Nanobody substitutions against a RidA family protein

The target is a RidA family protein from Alphaproteobacteria, and the binder is a 119-residue nanobody.

Target sequence: MTKLAFGKSHVPLSPAVRAGDFVFVSGQVPTDAKGSVVAGGIEEQTRQVLDNIKSALALAGCDLADVVKTTVILADARDFGPFNKVYATYFPQDPPARTTLEARLMIDIKIEIEAIAFKPQ

Starting nanobody: QVQLVESGGGLVQAGGSLRLSCTASGRTVTLSAAAWFRQAPGKEREFLATVQWDDGRTYYMDSVKGRFTISRDKGKNTVYLQMDSLKPEDTAVYYCTAYGESYYNLFYWGQGTQVTVSS

The predicted pose of the binder on its target:
Amino acid sequence: MTKLAFGKSHVPLSPAVRAGDFVFVSGQVPTDAKGSVVAGGIEEQTRQVLDNIKSALALAGCDLADVVKTTVILADARDFGPFNKVYATYFPQDPPARTTLEARLMIDIKIEIEAIAFKPQ
Amino acid sequence: QVQLVESGGGLVQAGGSLRLSCTASGRTVTLSAAAWFRQAPGKEREFLATVQWDDGRTYYMDSVKGRFTISRDKGKNTVYLQMDSLKPEDTAVYYCTAYGESYYNLFYWGQGTQVTVSS
Repeated sequence: MTKLAFGKSHVPLSPAVRAGDFVFVSGQVPTDAKGSVVAGGIEEQTRQVLDNIKSALALAGCDLADVVKTTVILADARDFGPFNKVYATYFPQDPPARTTLEARLMIDIKIEIEAIAFKPQ
Repeated sequence: QVQLVESGGGLVQAGGSLRLSCTASGRTVTLSAAAWFRQAPGKEREFLATVQWDDGRTYYMDSVKGRFTISRDKGKNTVYLQMDSLKPEDTAVYYCTAYGESYYNLFYWGQGTQVTVSS
């Protein structure tokens, strides 16, 4: 099995890693192109995180339709409903398997999402 | 602030070639990867190819493999897309994107350059 890392970070992680037919995307946070956390609440931050997931998948030649698993970390479990509403628009058919949990995140944000994609070469 | 500027688009006959360039300018940032996308009218943006900045490893979508070549010049902060054997269906706006080395995810996008392939 060949392991291929895509992109590079200042901390010890790869933005995306392909291992065989699977692509693993590191947790994405709701930062914009300036590197700033986007303003607004959970809906705005969910959109930015899912857009960043899409960009990270593209580093390894995948898109959202290839995602088979997500892990969603919410800072506040009360955001589940509004989060879900936005999330559903990114996965309208056959959504991936999912874990959703509440936890204190490493920076002042409402949401972080990691993804696993399956795309045979 | 970093800006990506694409160039090299234009009108070309089917079977012809074009070379697109995308240069990162503005304050210095260390890039870690770059990619090319395209968007035809009425269609979603399509990933084409990516290149890793440090080692030059590349990955291509099947639709362009063998016809398009992505490369980069680290000294010029530039990524290229050599497009050969062009077909009318390659007509689209071509966008470059780049990933900056950061503590968090940091993606840059260019404004796009038009490529039109006539039959």

The site on the target takes in an N-terminal strand and loop (L4 to P15), a second loop (Q28 to G35) and one face of a helix (N52 to A60), along with R18, G61, I107 and Q121. Numbering is sequential along each chain and follows no antibody scheme. All complexes here are computed models, and all outcomes are predictions drawn from them, not measurements. Each variant is built on the best design so far, called the template.

1. F to Y at position 107 is likely an improvement. In the starting design this CDR3 ring lies against target S55 and A56. Tyrosine keeps those contacts, extends to target N52 and Q28, and hydrogen bonds to Q28. The added polar reach may be what helps in this setting. Y107 is carried forward.

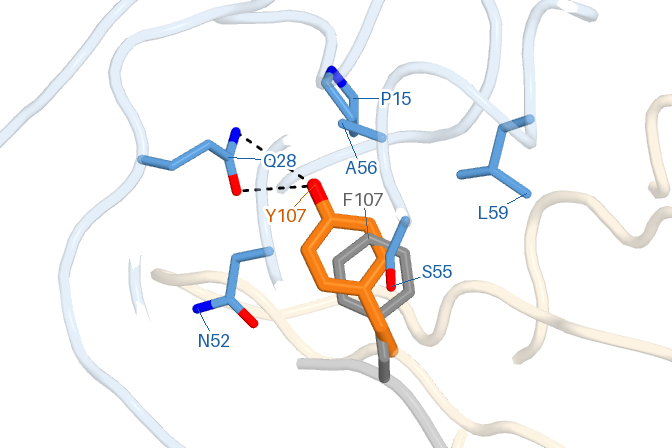
F to Y at position 107, with the old side chain gray, the new one orange, and target residues including Q28, N52, S55 and A56 blue. These views use one predicted model apiece and draw its polar contacts as dashes; the text goes by what most predictions agree on, which may be fewer bonds.

2. With Y to Q at position 99, the predicted affinity moves sharply upward. Both side chains rest on target P15 and L59, but glutamine also hydrogen bonds to the backbone of target K8. Binder E101 gains contact with target H10, while binder D54 loses its salt bridge to K8. A slim, flexible amide plausibly suits this stretch of backbone better than a ring does. Q99 joins the template.

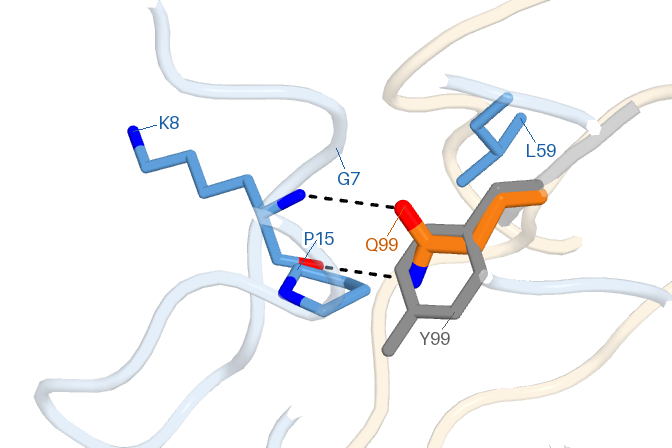
Y to Q at position 99, beside target G7, K8, P15 and L59.

3. Incorporating T to D at position 50 and Y to Q at position 107 is expected to reduce affinity greatly. In the template, binder T50 touches target F6 and L59 and hydrogen bonds to the L59 backbone, while binder Y107 covers the helix face. The variant has no reliable modeled placement. A charge beside hydrophobic residues and a lost ring are both possible causes. The template stays.

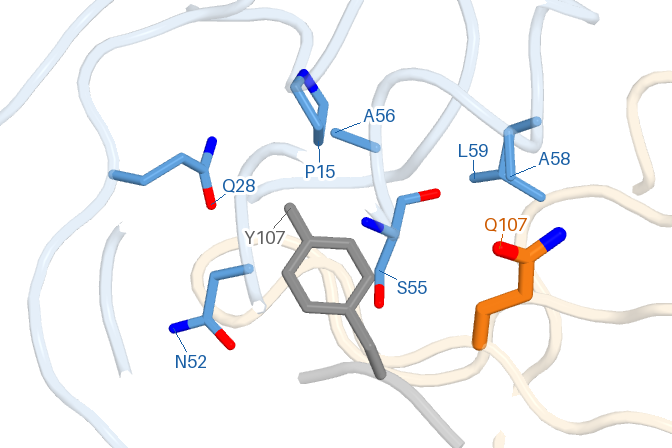
Y to Q at position 107, with target Q28, N52, S55 and A56.

4. If T to I at position 50, E to Q at position 101 and L to M at position 106 are tested together, the variant should come out far behind the template. Isoleucine lacks the hydroxyl of T50, and glutamine removes a negative charge next to target K8, S9 and H10. Binder L106 only grazes target D32 to G35 beforehand. The new complex is too uncertain to read, so no one substitution can be blamed.

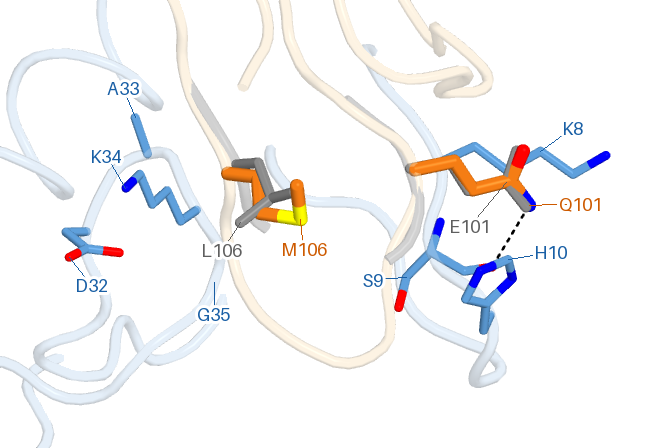
E to Q at position 101 and L to M at position 106, with target K8 to H10 and D32 to G35.

5. Under A to H at binder position 33, computed affinity for the target goes down steeply. This CDR1 alanine just brushes target G7 and L59. Histidine presses on both, reaches target F6 and hydrogen bonds to the G7 backbone. Binder D54 and N105 also gain interactions, but binder T50 and Q52 lose their hydrogen bonds to the target backbone, and N105 leaves target P15. The larger side chain seems to make its contacts at its neighbors' expense.

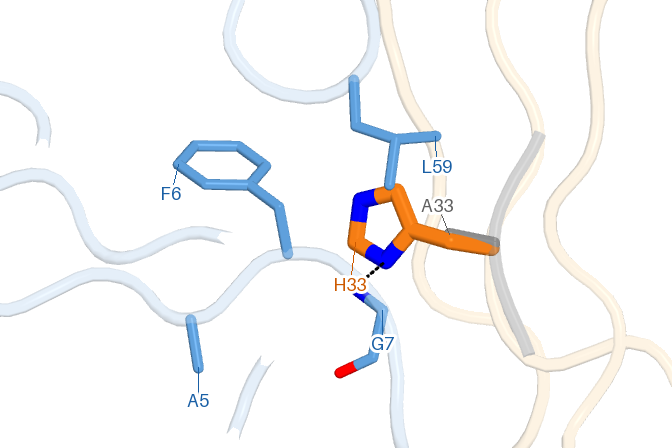
A to H at binder position 33, near target A5, F6, G7 and L59.

6. If S to Y at position 32 and Q to H at position 99 are introduced, binding is predicted to weaken greatly. In the template, both binder residues hydrogen bond to the backbone of target K8. The variant settles into no dependable pose. Two rings may crowd a loop that smaller side chains approach closely, though their effects cannot be separated.

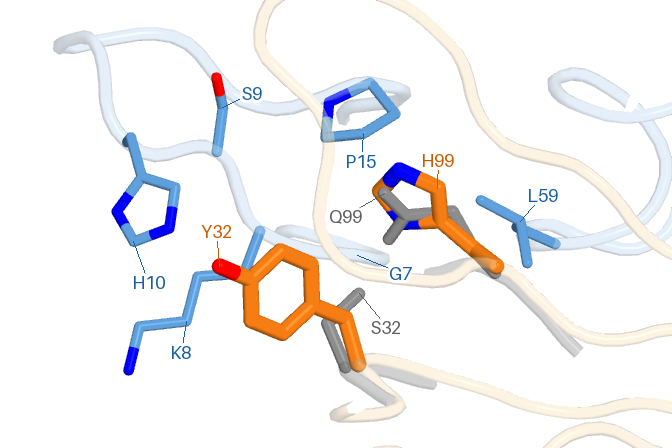
S to Y at position 32 and Q to H at position 99, with target G7 to H10, P15 and L59.

7. The combination of Q to K at position 52, S to N at position 102 and Y to S at position 103 is likely a major setback. Binder Q52 hydrogen bonds to the target G7 backbone, the S102 main chain pairs with target S9 and H10, and Y103 lies on target H10 and V11. How the variant docks is unresolved. All three positions face the N-terminal loop, so a disturbed fit there is a reasonable guess.

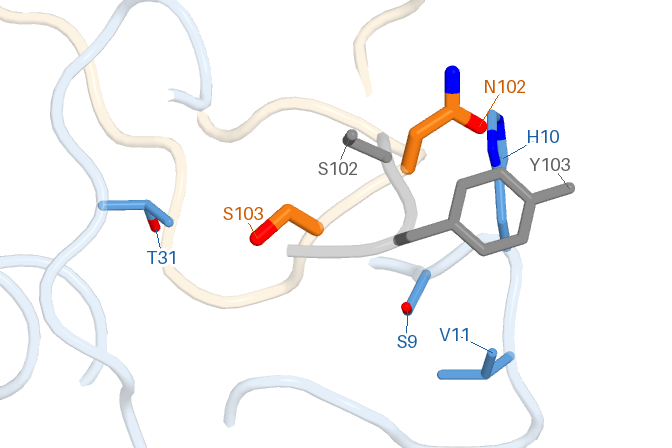
S to N at position 102 and Y to S at position 103, with the variant overlaid on the template's pose near target S9, H10 and V11.

8. With S to G at both positions 32 and 102, the modeled affinity moves upward. Binder G32 gives up the hydrogen bond to target K8 and most of its contact, while G102 keeps the main-chain bonds to target S9 and H10. Binder D54 regains its salt bridge to K8 and Q99 reaches target G7, although binder E44 comes near the like-charged target D63. Smaller residues may let the loops settle better. Both glycines are carried forward.

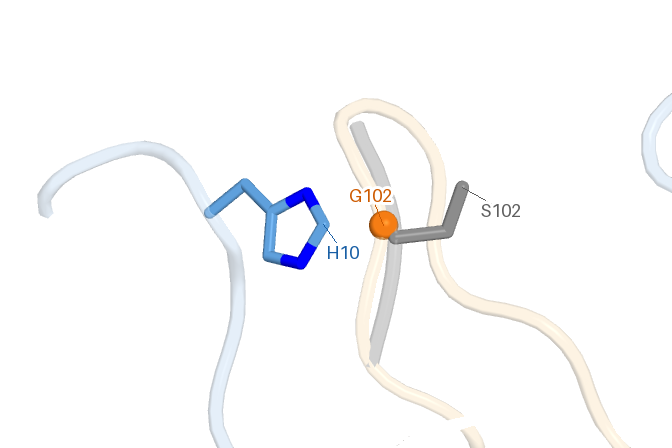
S to G at position 102, next to target H10.

9. Incorporating Q to G at position 52, G to N at position 102 and Y to L at position 103 is predicted to reduce affinity. Binder G52 loses the hydrogen bond and packing at target G7, and L103 only skims the target H10 and V11 surface that the ring covers. N102 preserves the main-chain pairing. The losses probably outweigh new contacts from binder N105 and L106 to target T31 and A33.

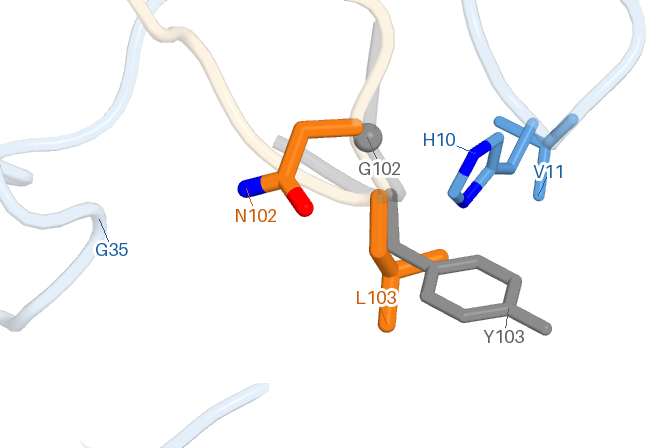
G to N at position 102 and Y to L at position 103, with target H10, V11 and G35.

10. If N to Y at position 105 is tested, it should come out behind the template. Asparagine touches target P15, whereas tyrosine spreads across target L13, P15, S26 and Q28. The contacts alone do not explain the decline. Fitting a large ring here may strain CDR3 or cover polar groups without giving them partners. N105 stays.

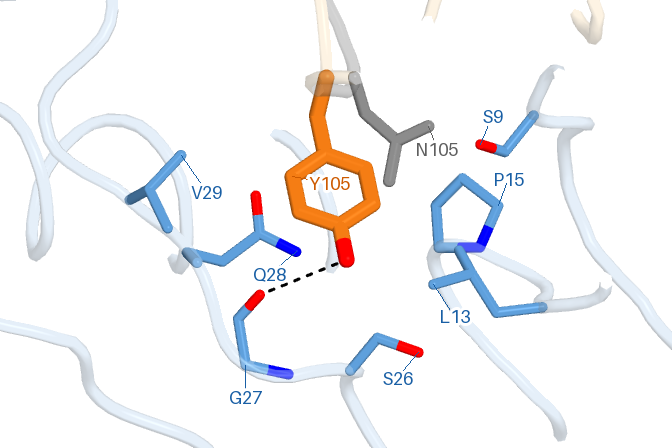
N to Y at position 105, among target L13, P15, S26 and Q28.

11. Under Y to F at position 103, predicted affinity for the target holds steady. Either ring lies against target H10 and V11, which suggests that the ring supplies the useful contact and the hydroxyl adds little. The template keeps Y103.

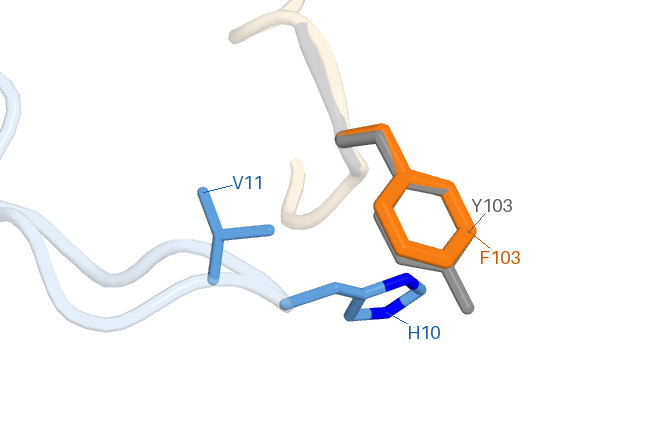
Y to F at position 103, against target H10 and V11.

12. If L to W at position 106, Y to L at position 107 and Y to N at position 108 are introduced, binding is expected to weaken greatly. W106 occupies target P15, S55, A56 and L59, partly where Y107 sits in the template, while L107 and N108 make no lasting contact. Binder Q1, Y104 and W109 also lose interactions with target K34, I107 and S55, respectively. The end of CDR3 appears to rearrange, at a cost that the tryptophan's contacts do not repay.

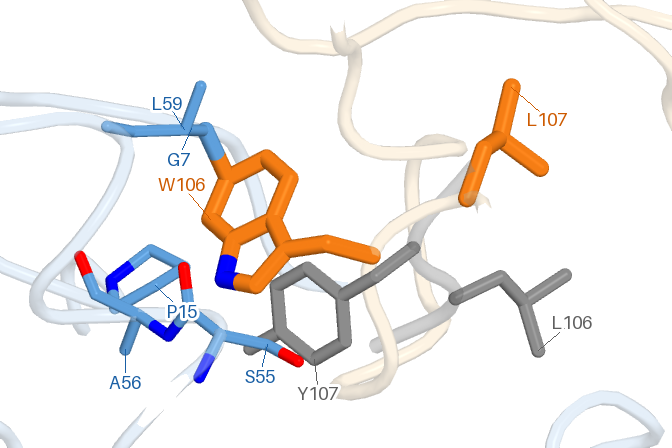
L to W at position 106 and Y to L at position 107, with the template overlaid on the variant's pose near target P15, S55, A56 and L59.

13. Y to W at position 59 together with G to R at position 102 is likely a setback. Tryptophan keeps the CDR2 contacts with target L4, F6, R18 and Q121 but loses tyrosine's hydrogen bonds to the last two. R102 retains the main-chain pairing. Binder E101 and L106 gain interactions, and T50 stops packing against target L59. The missing hydrogen bonds are a plausible cause, but the arginine may contribute too.

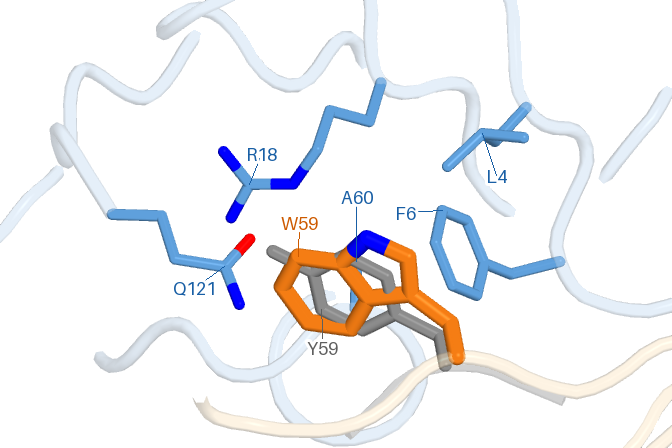
Y to W at position 59, with target L4, F6, R18 and Q121.

14. With W to F at position 53, G to A at position 100 and Y to F at position 104, the computed affinity moves upward. Direct contacts explain little: position 53 still has no stable contact, A100 grazes target K8, and F104 keeps target V29, T31 and I107. Elsewhere, binder Q52 reaches target F6, binder L106 touches target A33, and binder Y108 hydrogen bonds to that alanine's backbone. Binder E44 also clears target D63. The gain may come from a subtle reseating, and all three substitutions enter the template.

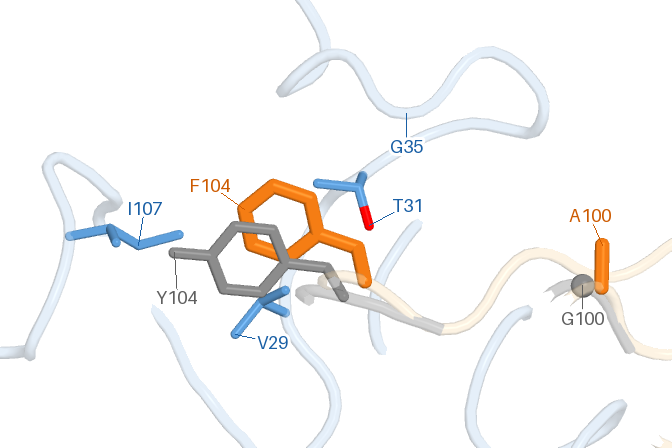
G to A at position 100 and Y to F at position 104, with target V29, T31, G35 and I107.

15. Incorporating Y to F at position 108 is not expected to alter affinity appreciably. The ring still rests on target A33, but the hydrogen bond to its backbone is gone. That bond seems worth little, perhaps because water serves as an equally good partner. Y108 stays.

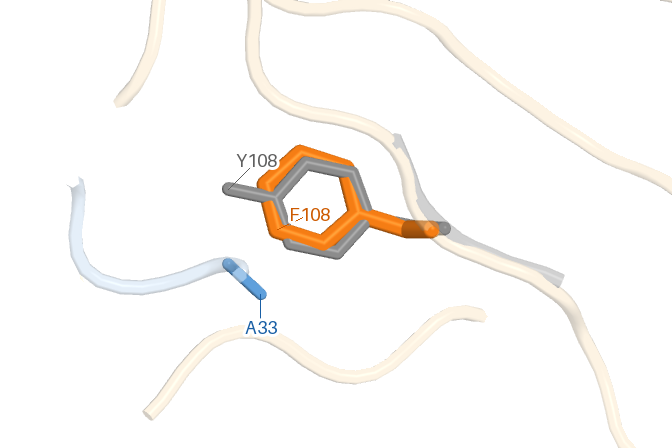
Y to F at position 108, beside target A33.

16. If Y to F at position 107 is tested, it should come out level with the template. Phenylalanine keeps target N52, S55 and A56 but loses Q28, and binder L106 loses its contact with target A33. This reverses variant 1 without a matching penalty, so the hydroxyl's value apparently depends on the rest of the binder. Y107 is retained.

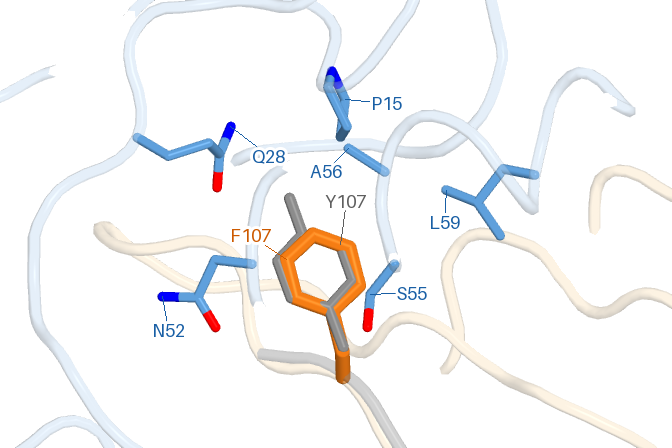
Y to F at position 107, with target Q28, N52, S55 and A56.

17. Under G to S at position 32 and Q to H at position 52, predicted affinity goes down. S32 recovers its packing on target G7 and K8 and its bond to the K8 backbone. H52 hydrogen bonds to the backbones of target A5 and G7 and still touches F6, but no longer packs against G7. The contacts do not readily explain the result, although added bulk beside this loop may matter. Neither substitution is kept.

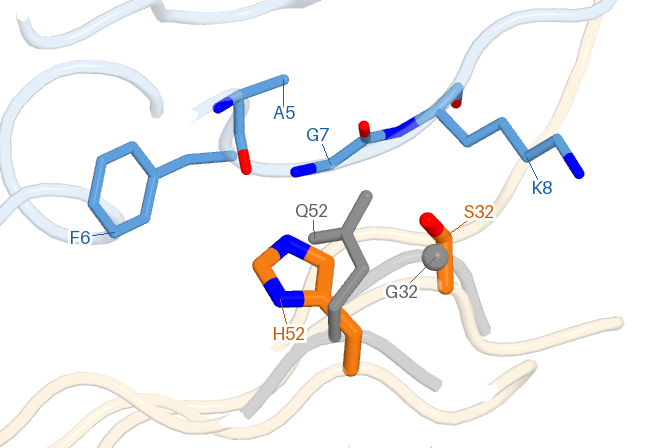
G to S at position 32 and Q to H at position 52, along target A5 to K8.

The best design overall is variant 14, which has a confidently modeled interface and is predicted to bind far better than the start. It differs from the start by G32, F53, Q99, A100, G102, F104 and Y107.

Final nanobody: QVQLVESGGGLVQAGGSLRLSCTASGRTVTLGAAAWFRQAPGKEREFLATVQFDDGRTYYMDSVKGRFTISRDKGKNTVYLQMDSLKPEDTAVYYCTAQAEGYFNLYYWGQGTQVTVSS

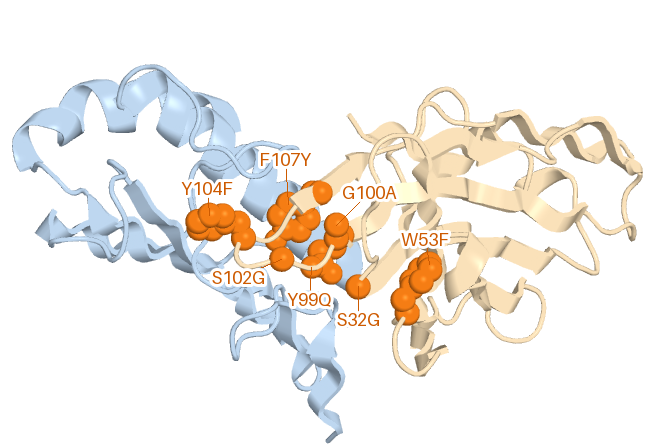
The whole final complex, with the target pale blue, the binder pale orange, and side chains that differ from the start shown as orange spheres.

The predictions favor a binder that hydrogen bonds to the backbone of the target's N-terminal loop without crowding it. Glutamine at binder position 99 has the clearest support, with Q52 and the main chain at 102 bonding to the same loop. Small residues suit binder positions 32, 33 and 102, although the two glycines are supported only as a pair.

Around that loop, the models favor aromatic rings at binder position 103 against target H10 and V11, at 104 against target V29, T31 and I107, at 107 on the helix, and at 108 beside target A33. In the later templates, phenylalanine does about as well as tyrosine at 103, 107 or 108. Binder T50 and Y59 combine packing with hydrogen bonds and appear worth keeping, though neither is tested alone.

The predictions disfavor histidine at binder position 33, tyrosine at 99 or 105, and combinations that strip the rings from CDR3. Extra contacts alone are a poor guide, since several variants that add them are predicted to bind less well.